# Editing a nanobody against a DUF2288 protein

The site on this target, a DUF2288 domain-containing protein from Pseudomonadota, mixes greasy and charged chemistry. Hydrophobic side chains from helices and strands lie alongside acidic and basic ones, so a binder has to cover the former without burying the latter unpartnered. Nothing here is measured: the structures are models, and every verdict on binding is a computed prediction.

Target: MTEPIELMRAKLNTETAKTDWAELRPFFAKGQLIKVDNRLDLVDVAAHIAADDTESVREWMMSGQLVKLDDKTALDWEERKPAIWTVVLAPWILVQERGH

Starting nanobody: QVQLQESGGGLVQAGGSLRLSCAASEHTDNILSKGWFRQAPGKEREFVAAIRQIYGRTYYADSVKGRFTISRDNAKRTQYLQMSSLKPEDTAVYYCAASPGYVPVNVEKEYDYWGQGTQVTVSS

Here is the predicted structure of the unmutated complex.
């Protein structure tokens, strides 16, 4: 790890995309969607994963703030079609519903 | 429960190469950390290499950097350790390991699933 978190955050911010559920559905079927809790900054979480901040990432996962998208949420998004923001950290896609 | 099976060990001359494989008994899409450890006779088991499922970042013990490469084939539920420029000091039983947690990659007690081990012997 040689890159400051601040630089990584800036890069990932430009790579954040608004995506419709229809485009994400195939990746849900593959188990590749990771939901980020609305109280967290999506880009900040992505930067910490990319920089392998093990302590922060582990704590977010243990507290349920960073979890594989479940069926209940997928059904909800299918019905409501909300704006969904994404950051790709292959093979996974971080997803977050904004505006609530 | 995930069960792991290593293969590809054997006898090889110093300077040679081997590729170890670790096959999983079921889907590993809920696994976040995958690793290799080794244990030489009379020594404690030590970290060799690991890969994060998220972003695919790889880690290596200093003693193997530049010589070993960890990789995976998710379609085959298999992870690999390519070993090159082997030395007699690499002689050990090699174990693959996996965890559903985002764990410190070099801490063996953080891994939940373990293979039975495969012997690698490097002769001079």
């Amino acid at each position: 790890m040689t890159e400051p978190i601040e630089l990584m955050r800036a890069k990932l911010n430009t790579e954040t995309a608004k995506t419709d559920w229809a485009e994400l559905r195939p990746f849900f079927a593959k188990g590749q969607l990771i939901k980020v809790d609305n109280r967290l900054d999506l880009v900040d979480v992505a930067a910490h994963i990319a920089a392998d901040d093990t302590e922060s990432v582990r704590e977010w996962m243990m507290s349920g703030q960073l979890v594989k998208l479940d069926d209940k949420t997928a059904l909800d998004w299918e019905e409501r079609k909300p704006a969904i923001w994404t950051v790709v950290l292959a093979p996974w896609i971080l997803v977050q519903e904004r505006g609530h | 429960q995930v069960q792991l099976q290593e293969s590809g060990g054997g006898l090889v001359q110093a300077g040679g190469s081997l590729r170890l494989s670790c096959a999983a008994s079921e889907h590993t899409d809920n696994i976040l950390s995958k690793g290799w450890f080794r244990q030489a006779p009379g020594k404690e088991r030590e970290f060799v290499a690991a890969i994060r499922q998220i972003y695919g970042r790889t880690y290596y013990a200093d003693s193997v950097k530049g010589r070993f490469t960890i990789s995976r084939d998710n379609a085959k539920r298999t992870q690999y350790l390519q070993m090159s420029s082997l030395k007699p000091e690499d002689t050990a039983v090699y174990y693959c390991a996996a965890s559903p947690g985002y764990v410190p990659v070099n801490v063996e007690k953080e891994y939940d699933y373990w293979g039975q081990g495969t012997q690698v012997t490097v002769s001079s």

Numbering is sequential along each chain, not by an antibody scheme. At the start, the binder's CDR2 does much of the touching: R52, R57 and Y59 surround target D52, while binder I54 and Y55 cover hydrophobic residues. CDR1 and CDR3 reach target M61, and binder E110 pairs with target R58.

Edits are always to the binder. Each design is made from, and compared with, the best design so far, and its edits carry forward only if they help.

## Design 1: G56L+P104V

G56L+P104V is predicted to be harmless, with no real gain either. In CDR2, leucine loses the glycine's faint contact with target A90. In CDR3, valine only grazes target T54 and R58, as proline did. Neither finds a surface to cover, and the starting design stays.

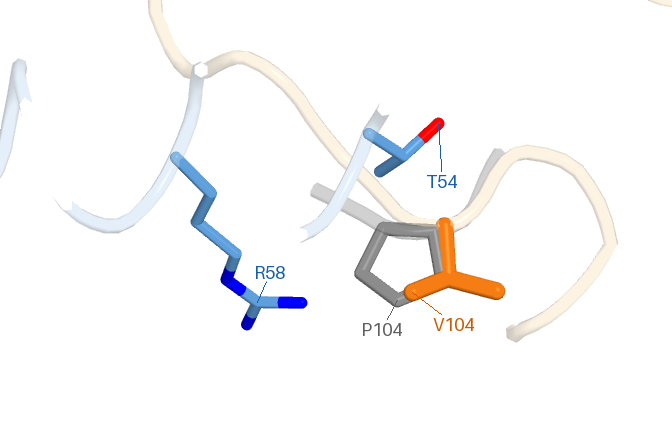
P104V near target T54 and R58, with the old side chain gray, the new one orange and target residues blue. These views use one predicted model apiece and draw its polar contacts as dashes; some don't hold up in repeat predictions, and the text doesn't count them.

## Design 2: Y102W+P104R

Y102W+P104R is predicted to be very harmful. Binder Y102 hydrogen-bonds to target D52 and lies against helical T54, V57 and M61. Tryptophan lacks that hydroxyl, and the arginine adds positive charge near target R58, but the model finds no reliable placement from which to judge either.

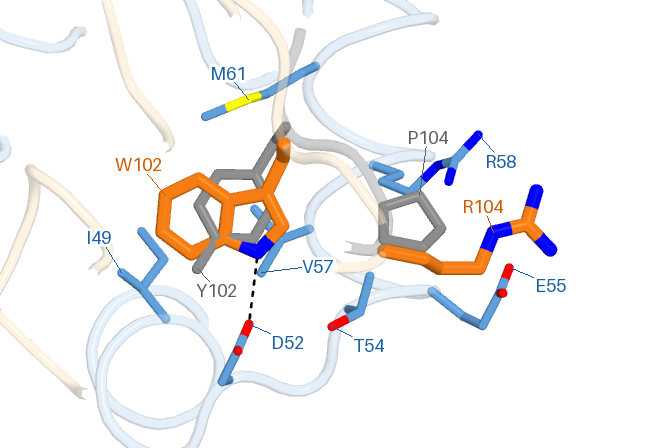
Y102W+P104R with target D52, T54, V57, R58 and M61.

## Design 3: R57N+Y59R+P104R

R57N+Y59R+P104R is predicted to be helpful, and all three edits carry forward. In CDR2, N57 keeps the hydrogen bond to the backbone of target A50. Where tyrosine hydrogen-bonded to target D52, R59 now forms a salt bridge and also bonds to its backbone, plausibly a better match for an acidic loop. Binder I54 gains target I34, while binder Y55 loses its backbone bond to target A90. Binder R104 sits near the like charge of target R58, which offers no obvious benefit.

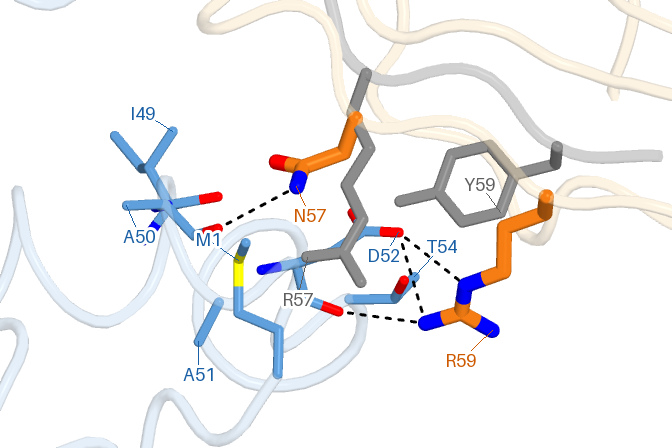
R57N+Y59R with target I49, A50, D52 and T54.

## Design 4: I31L+N57V+E110W

The prediction for I31L+N57V+E110W is strongly harmful, and the binder's position becomes uncertain. I31, in CDR1, only skims target W92. The likelier costs are polar: valine's side chain cannot hydrogen-bond to target A50, and tryptophan cannot replace the salt bridge to target R58.

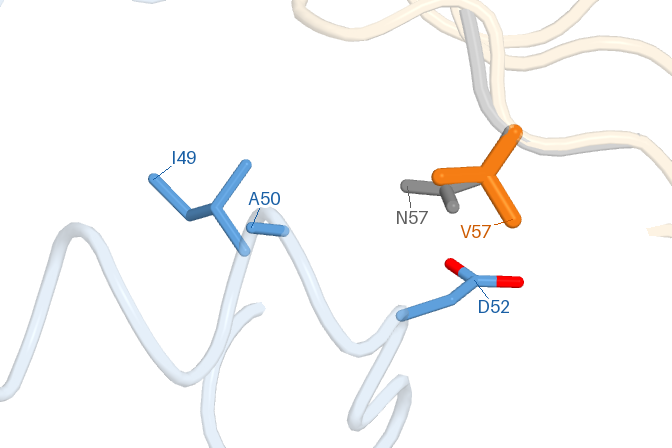
N57V, overlaid on the earlier pose, with target I49, A50 and D52.

## Design 5: D29N+Y55F+V103I

Though conservative, D29N+Y55F+V103I is predicted to be very harmful. D29N removes the charge that pairs CDR1 with target K68, and Y55F takes the hydroxyl from a ring resting on target A50 and L89. Binder V103 hardly meets the target. With no dependable model of the complex, the cause stays open.

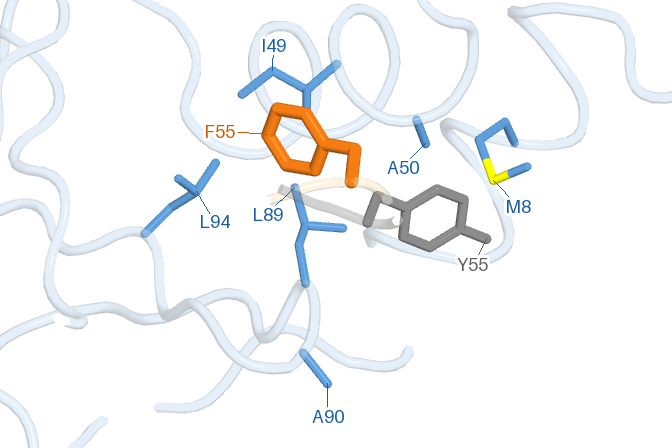
Y55F, overlaid on the earlier pose, with target A50, L89 and A90.

## Design 6: I31V+N57F+R104V

I31V+N57F+R104V is also predicted to be very harmful. Binder F57 still touches target D52 but loses the hydrogen bond to target A50. Binder R59 loses its bond to the D52 backbone, binder I54 leaves target I34, and V31 drifts from target W92. Removing the like charge at 104 and regaining the bond from binder Y55 to target A90 do not compensate, which suggests that the polar contacts around D52 matter more.

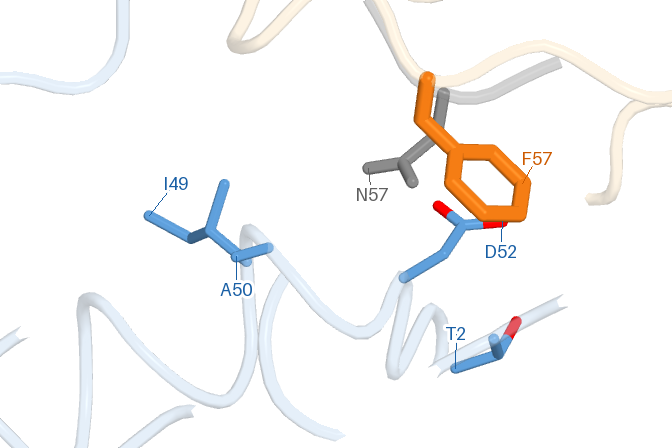
N57F with target I49, A50 and D52.

## Design 7: L32T+Y55T+Y102T

Introducing threonines with L32T+Y55T+Y102T is predicted to be severely harmful, leaving no trustworthy binding geometry. The original side chains cover target M61, A50, L89 and V57 between them. Short, polar threonine probably cannot cover the same hydrophobic area.

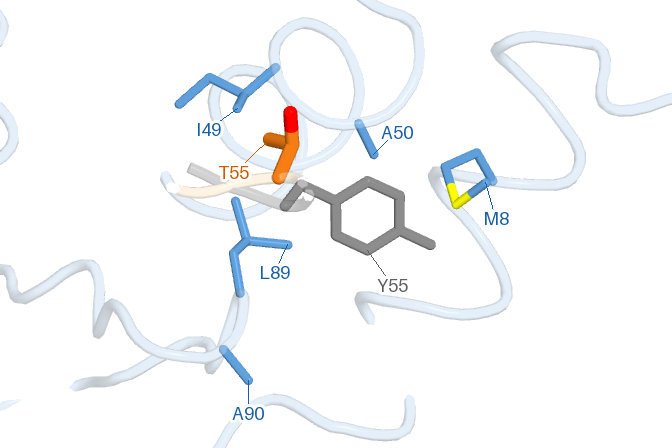
Y55T, overlaid on the earlier pose, with target A50 and L89.

## Design 8: N30S+Y55G+Y102W

N30S+Y55G+Y102W comes out as very harmful in the prediction, again without a settled placement. Binder N30 only brushes target K68, whereas glycine at 55 removes a whole ring from target A50 and L89. The effect of tryptophan at 102 cannot be separated from that loss.

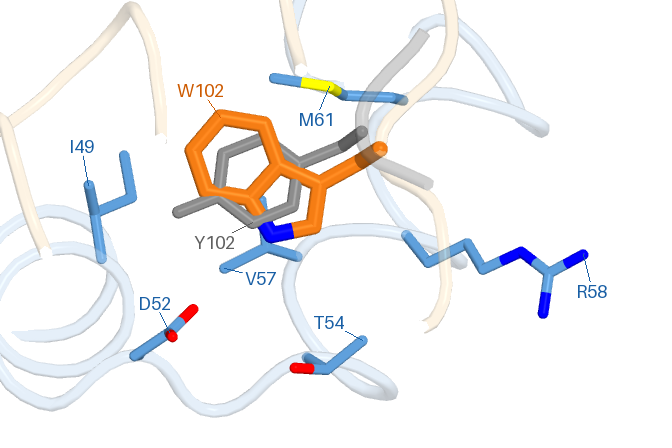
Y102W with target I49, D52, V57 and M61.

## Design 9: Y55F+R59G

The CDR2 pair Y55F+R59G is predicted to be highly harmful, and the modelled complex is unreliable. Phenylalanine keeps a ring for target A50 and L89, but glycine gives up both arginine interactions with target D52, making it the more natural suspect.

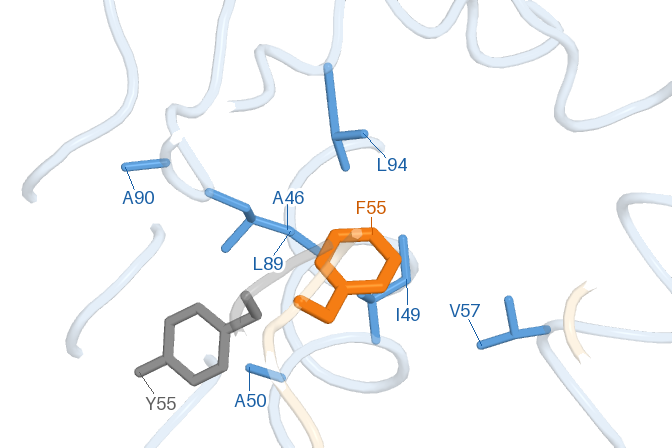
Y55F, overlaid on the earlier pose, with target I49, A50 and L89.

## Design 10: R104T+E110L

In CDR3, R104T+E110L is predicted to be very harmful, with no convincing docked position. Threonine removes a like charge near target R58, while leucine removes the opposite charge that pairs with it. As in design 4, the lost salt bridge is a plausible cause.

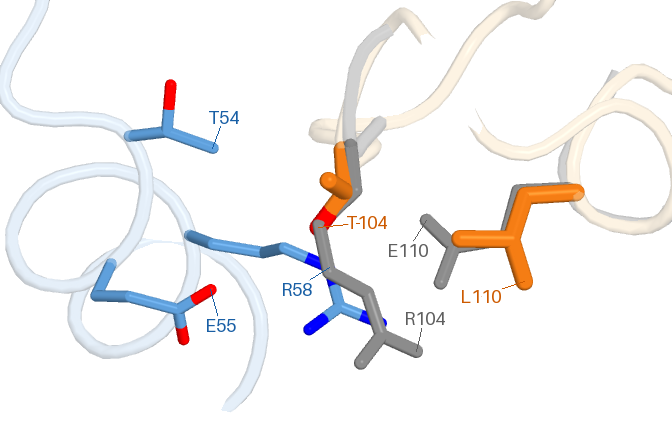
R104T+E110L, overlaid on the earlier pose, with target T54, E55 and R58.

## Design 11: D29I+R52Q+Y102F

D29I+R52Q+Y102F is predicted to be strongly harmful. It removes the charges that pair binder D29 with target K68 and binder R52 with target D52, along with the Y102 hydroxyl. The model cannot place this binder securely, so the three losses cannot be ranked.

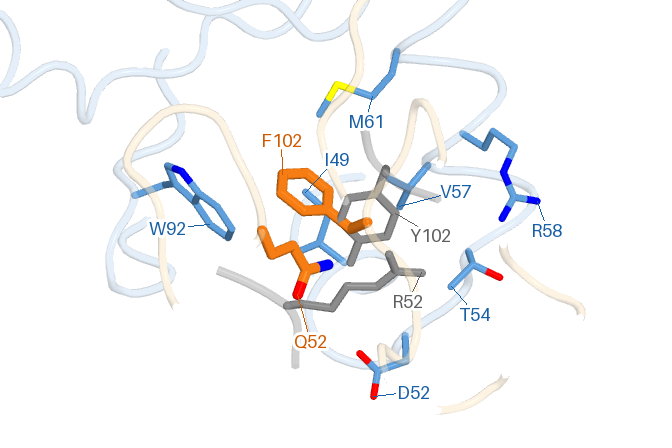
Y102F+R52Q with target D52, T54, V57 and M61.

## Design 12: L32S+N57Y+Y102I

For L32S+N57Y+Y102I, the prediction is very harmful and the geometry unresolved. Both binder L32 and Y102 touch target M61, and shrinking them may leave it uncovered. Tyrosine at 57 may also be too long to reproduce the hydrogen bond to target A50.

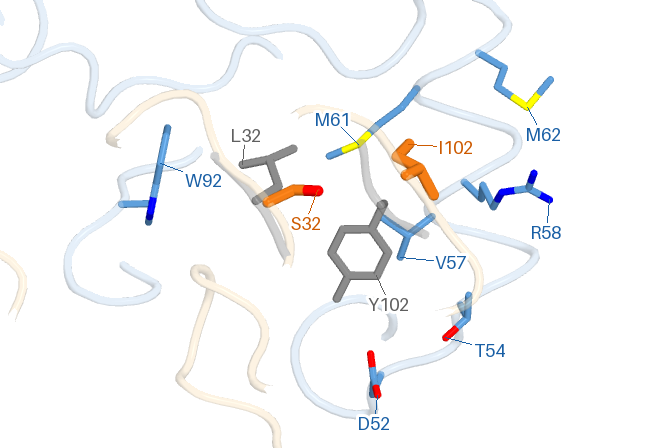
Y102I+L32S, overlaid on the earlier pose, with target V57, M61 and W92.

## Design 13: D29L+Y55R+R59L

D29L+Y55R+R59L is predicted to be severely harmful and yields no credible complex. Leucines replace the salt-bridge partners of target K68 and D52, while arginine brings charge to hydrophobic target A50 and L89. Each looks chemically mismatched.

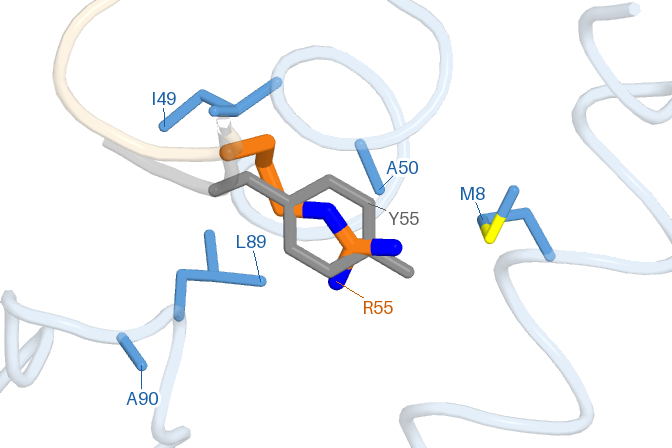
Y55R with target A50, L89 and A90.

## Design 14: I31A+Y102W

I31A+Y102W is predicted to be helpful and becomes the best design so far. Alanine gives up a marginal contact with target W92. Binder W102 loses the hydrogen bond to target D52 but keeps T54, V57 and M61 and reaches I49, and binder R104 gains a salt bridge to target E55. Broader hydrophobic coverage may explain the gain, although Y102W also appears in designs 2 and 8, so its value seems to depend on the accompanying residues.

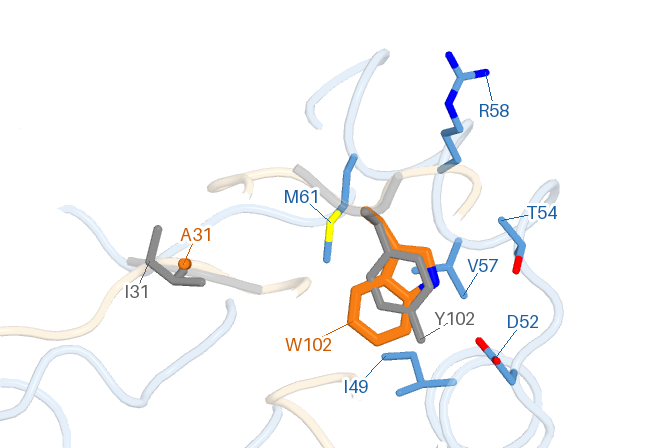
Y102W+I31A with target I49, T54, V57 and M61.

## Design 15: Q53L+V103P+V105P

Q53L+V103P+V105P is predicted to be helpful, and these edits are kept too. In CDR2, Q53 only skirted target P91 and W92, whereas L53 hydrogen-bonds to W92 through its backbone. That bond must reflect loop position, since leucine's side chain cannot make one. The prolines lightly touch target T54 and may stiffen CDR3. The gain comes despite binder R104 losing its salt bridge to target E55.

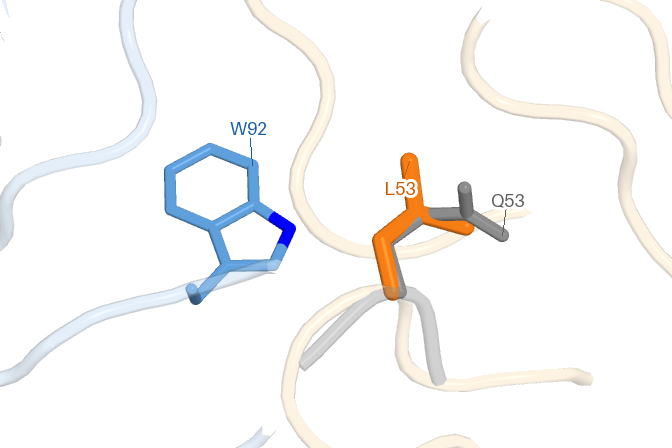
Q53L beside target W92.

## Design 16: A31W+L53M+P105M

A31W+L53M+P105M is predicted to be harmful. The added bulk finds little to hold: W31 makes no lasting contact, M53 loses the backbone bond to target W92, and M105 merely brushes target D52. Binder R59, though unedited, loses both its interactions with D52, a likely part of the cost.

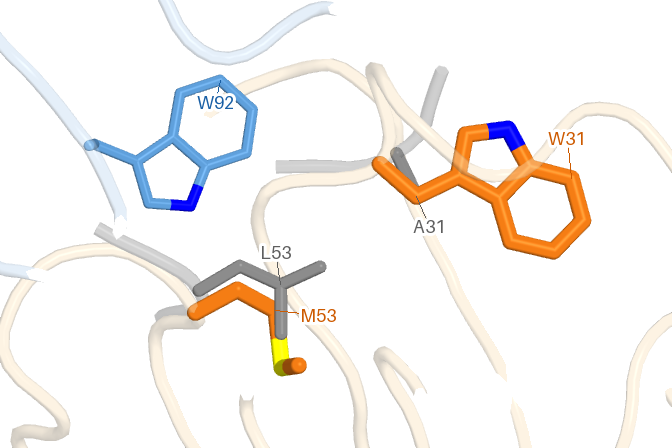
L53M+A31W with target W92.

## Design 17: G101W+R104D

Together, G101W+R104D is predicted to be harmful. In CDR3, W101 covers target M61 and M62, where glycine hardly reached M61. D104 removes the like charge near target R58 but forms no salt bridge. Binder W102 gains a backbone bond to R58 yet leaves target I49, and binder R59 loses its bond to the backbone of target D52. The new contacts seem to come at the expense of more useful ones.

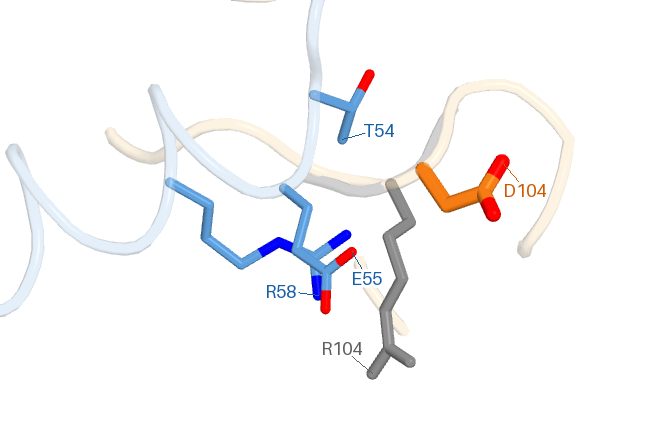
R104D with target T54, E55 and R58.

## Design 18: N30S+L32F+Y55G

N30S+L32F+Y55G is predicted to be very harmful. Binder S30 grazes target K68 as before, and F32 trades target W92 for I34 while keeping M61 and K68. G55 abandons target A50 and L89 altogether, the most conspicuous loss.

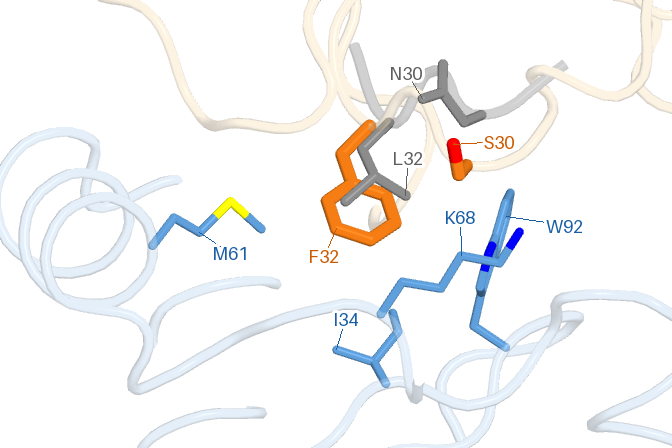
L32F+N30S with target I34, M61, K68 and W92.

## Design 19: N57S+W102Y

N57S+W102Y is predicted to be harmful. The shorter serine loses asparagine's hydrogen bonds to the backbone of target I49 and A50. Tyrosine keeps target V57, R58 and M61 but lets go of I49 and T54. Both edits reduce contact, and either could be responsible.

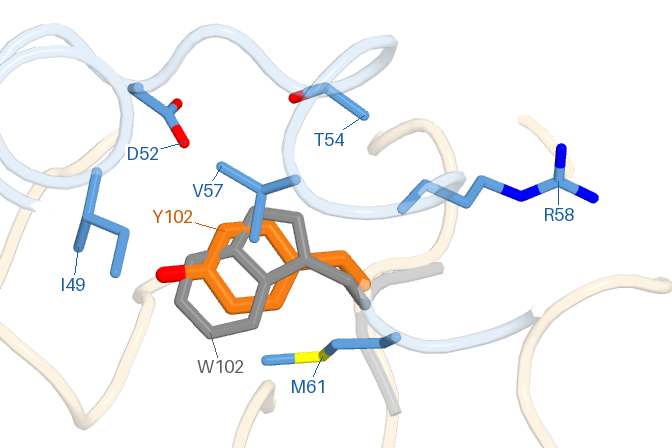
W102Y with target I49, T54, V57, R58 and M61.

## The final design

Design 15 is the best overall, carrying I31A+Q53L+R57N+Y59R+Y102W+V103P+P104R+V105P. It is predicted to bind far better than the start, with moderate confidence in the modelled interface.

Final nanobody: QVQLQESGGGLVQAGGSLRLSCAASEHTDNALSKGWFRQAPGKEREFVAAIRLIYGNTRYADSVKGRFTISRDNAKRTQYLQMSSLKPEDTAVYYCAASPGWPRPNVEKEYDYWGQGTQVTVSS

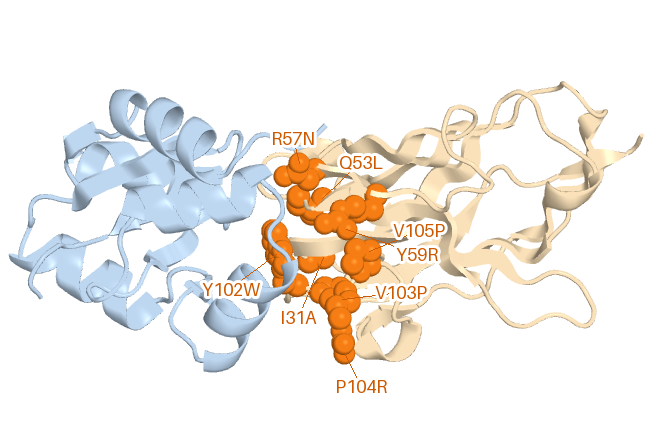
The final complex, target pale blue and binder pale orange, with side chains that differ from the start as orange spheres.

## What this target wants

Since every design combines edits, preferences at single positions are inferences. The predictions favor polar partners around target D52: arginines at binder 52 and 59 for its charge, and asparagine at binder 57 for the neighboring backbone. They also favor keeping binder E110 opposite target R58 and, more tentatively, binder D29 for target K68.

On the hydrophobic surface, they favor binder L32 against target M61 and W92, binder I54 against target I34, I49, L89 and W92, and binder Y55 over target A50 and L89. Tryptophan at binder 102 spans target I49, V57 and M61, and is favored alongside a small residue at 31. Leucine at binder 53 and prolines at 103 and 105 are favored as a set.

The predictions argue against shrinking these hydrophobic anchors, removing salt-bridge partners, or adding bulk that disturbs the contacts around target D52. Even an awkward-looking charge may be best left alone: no design that replaces binder R104 is predicted to improve binding.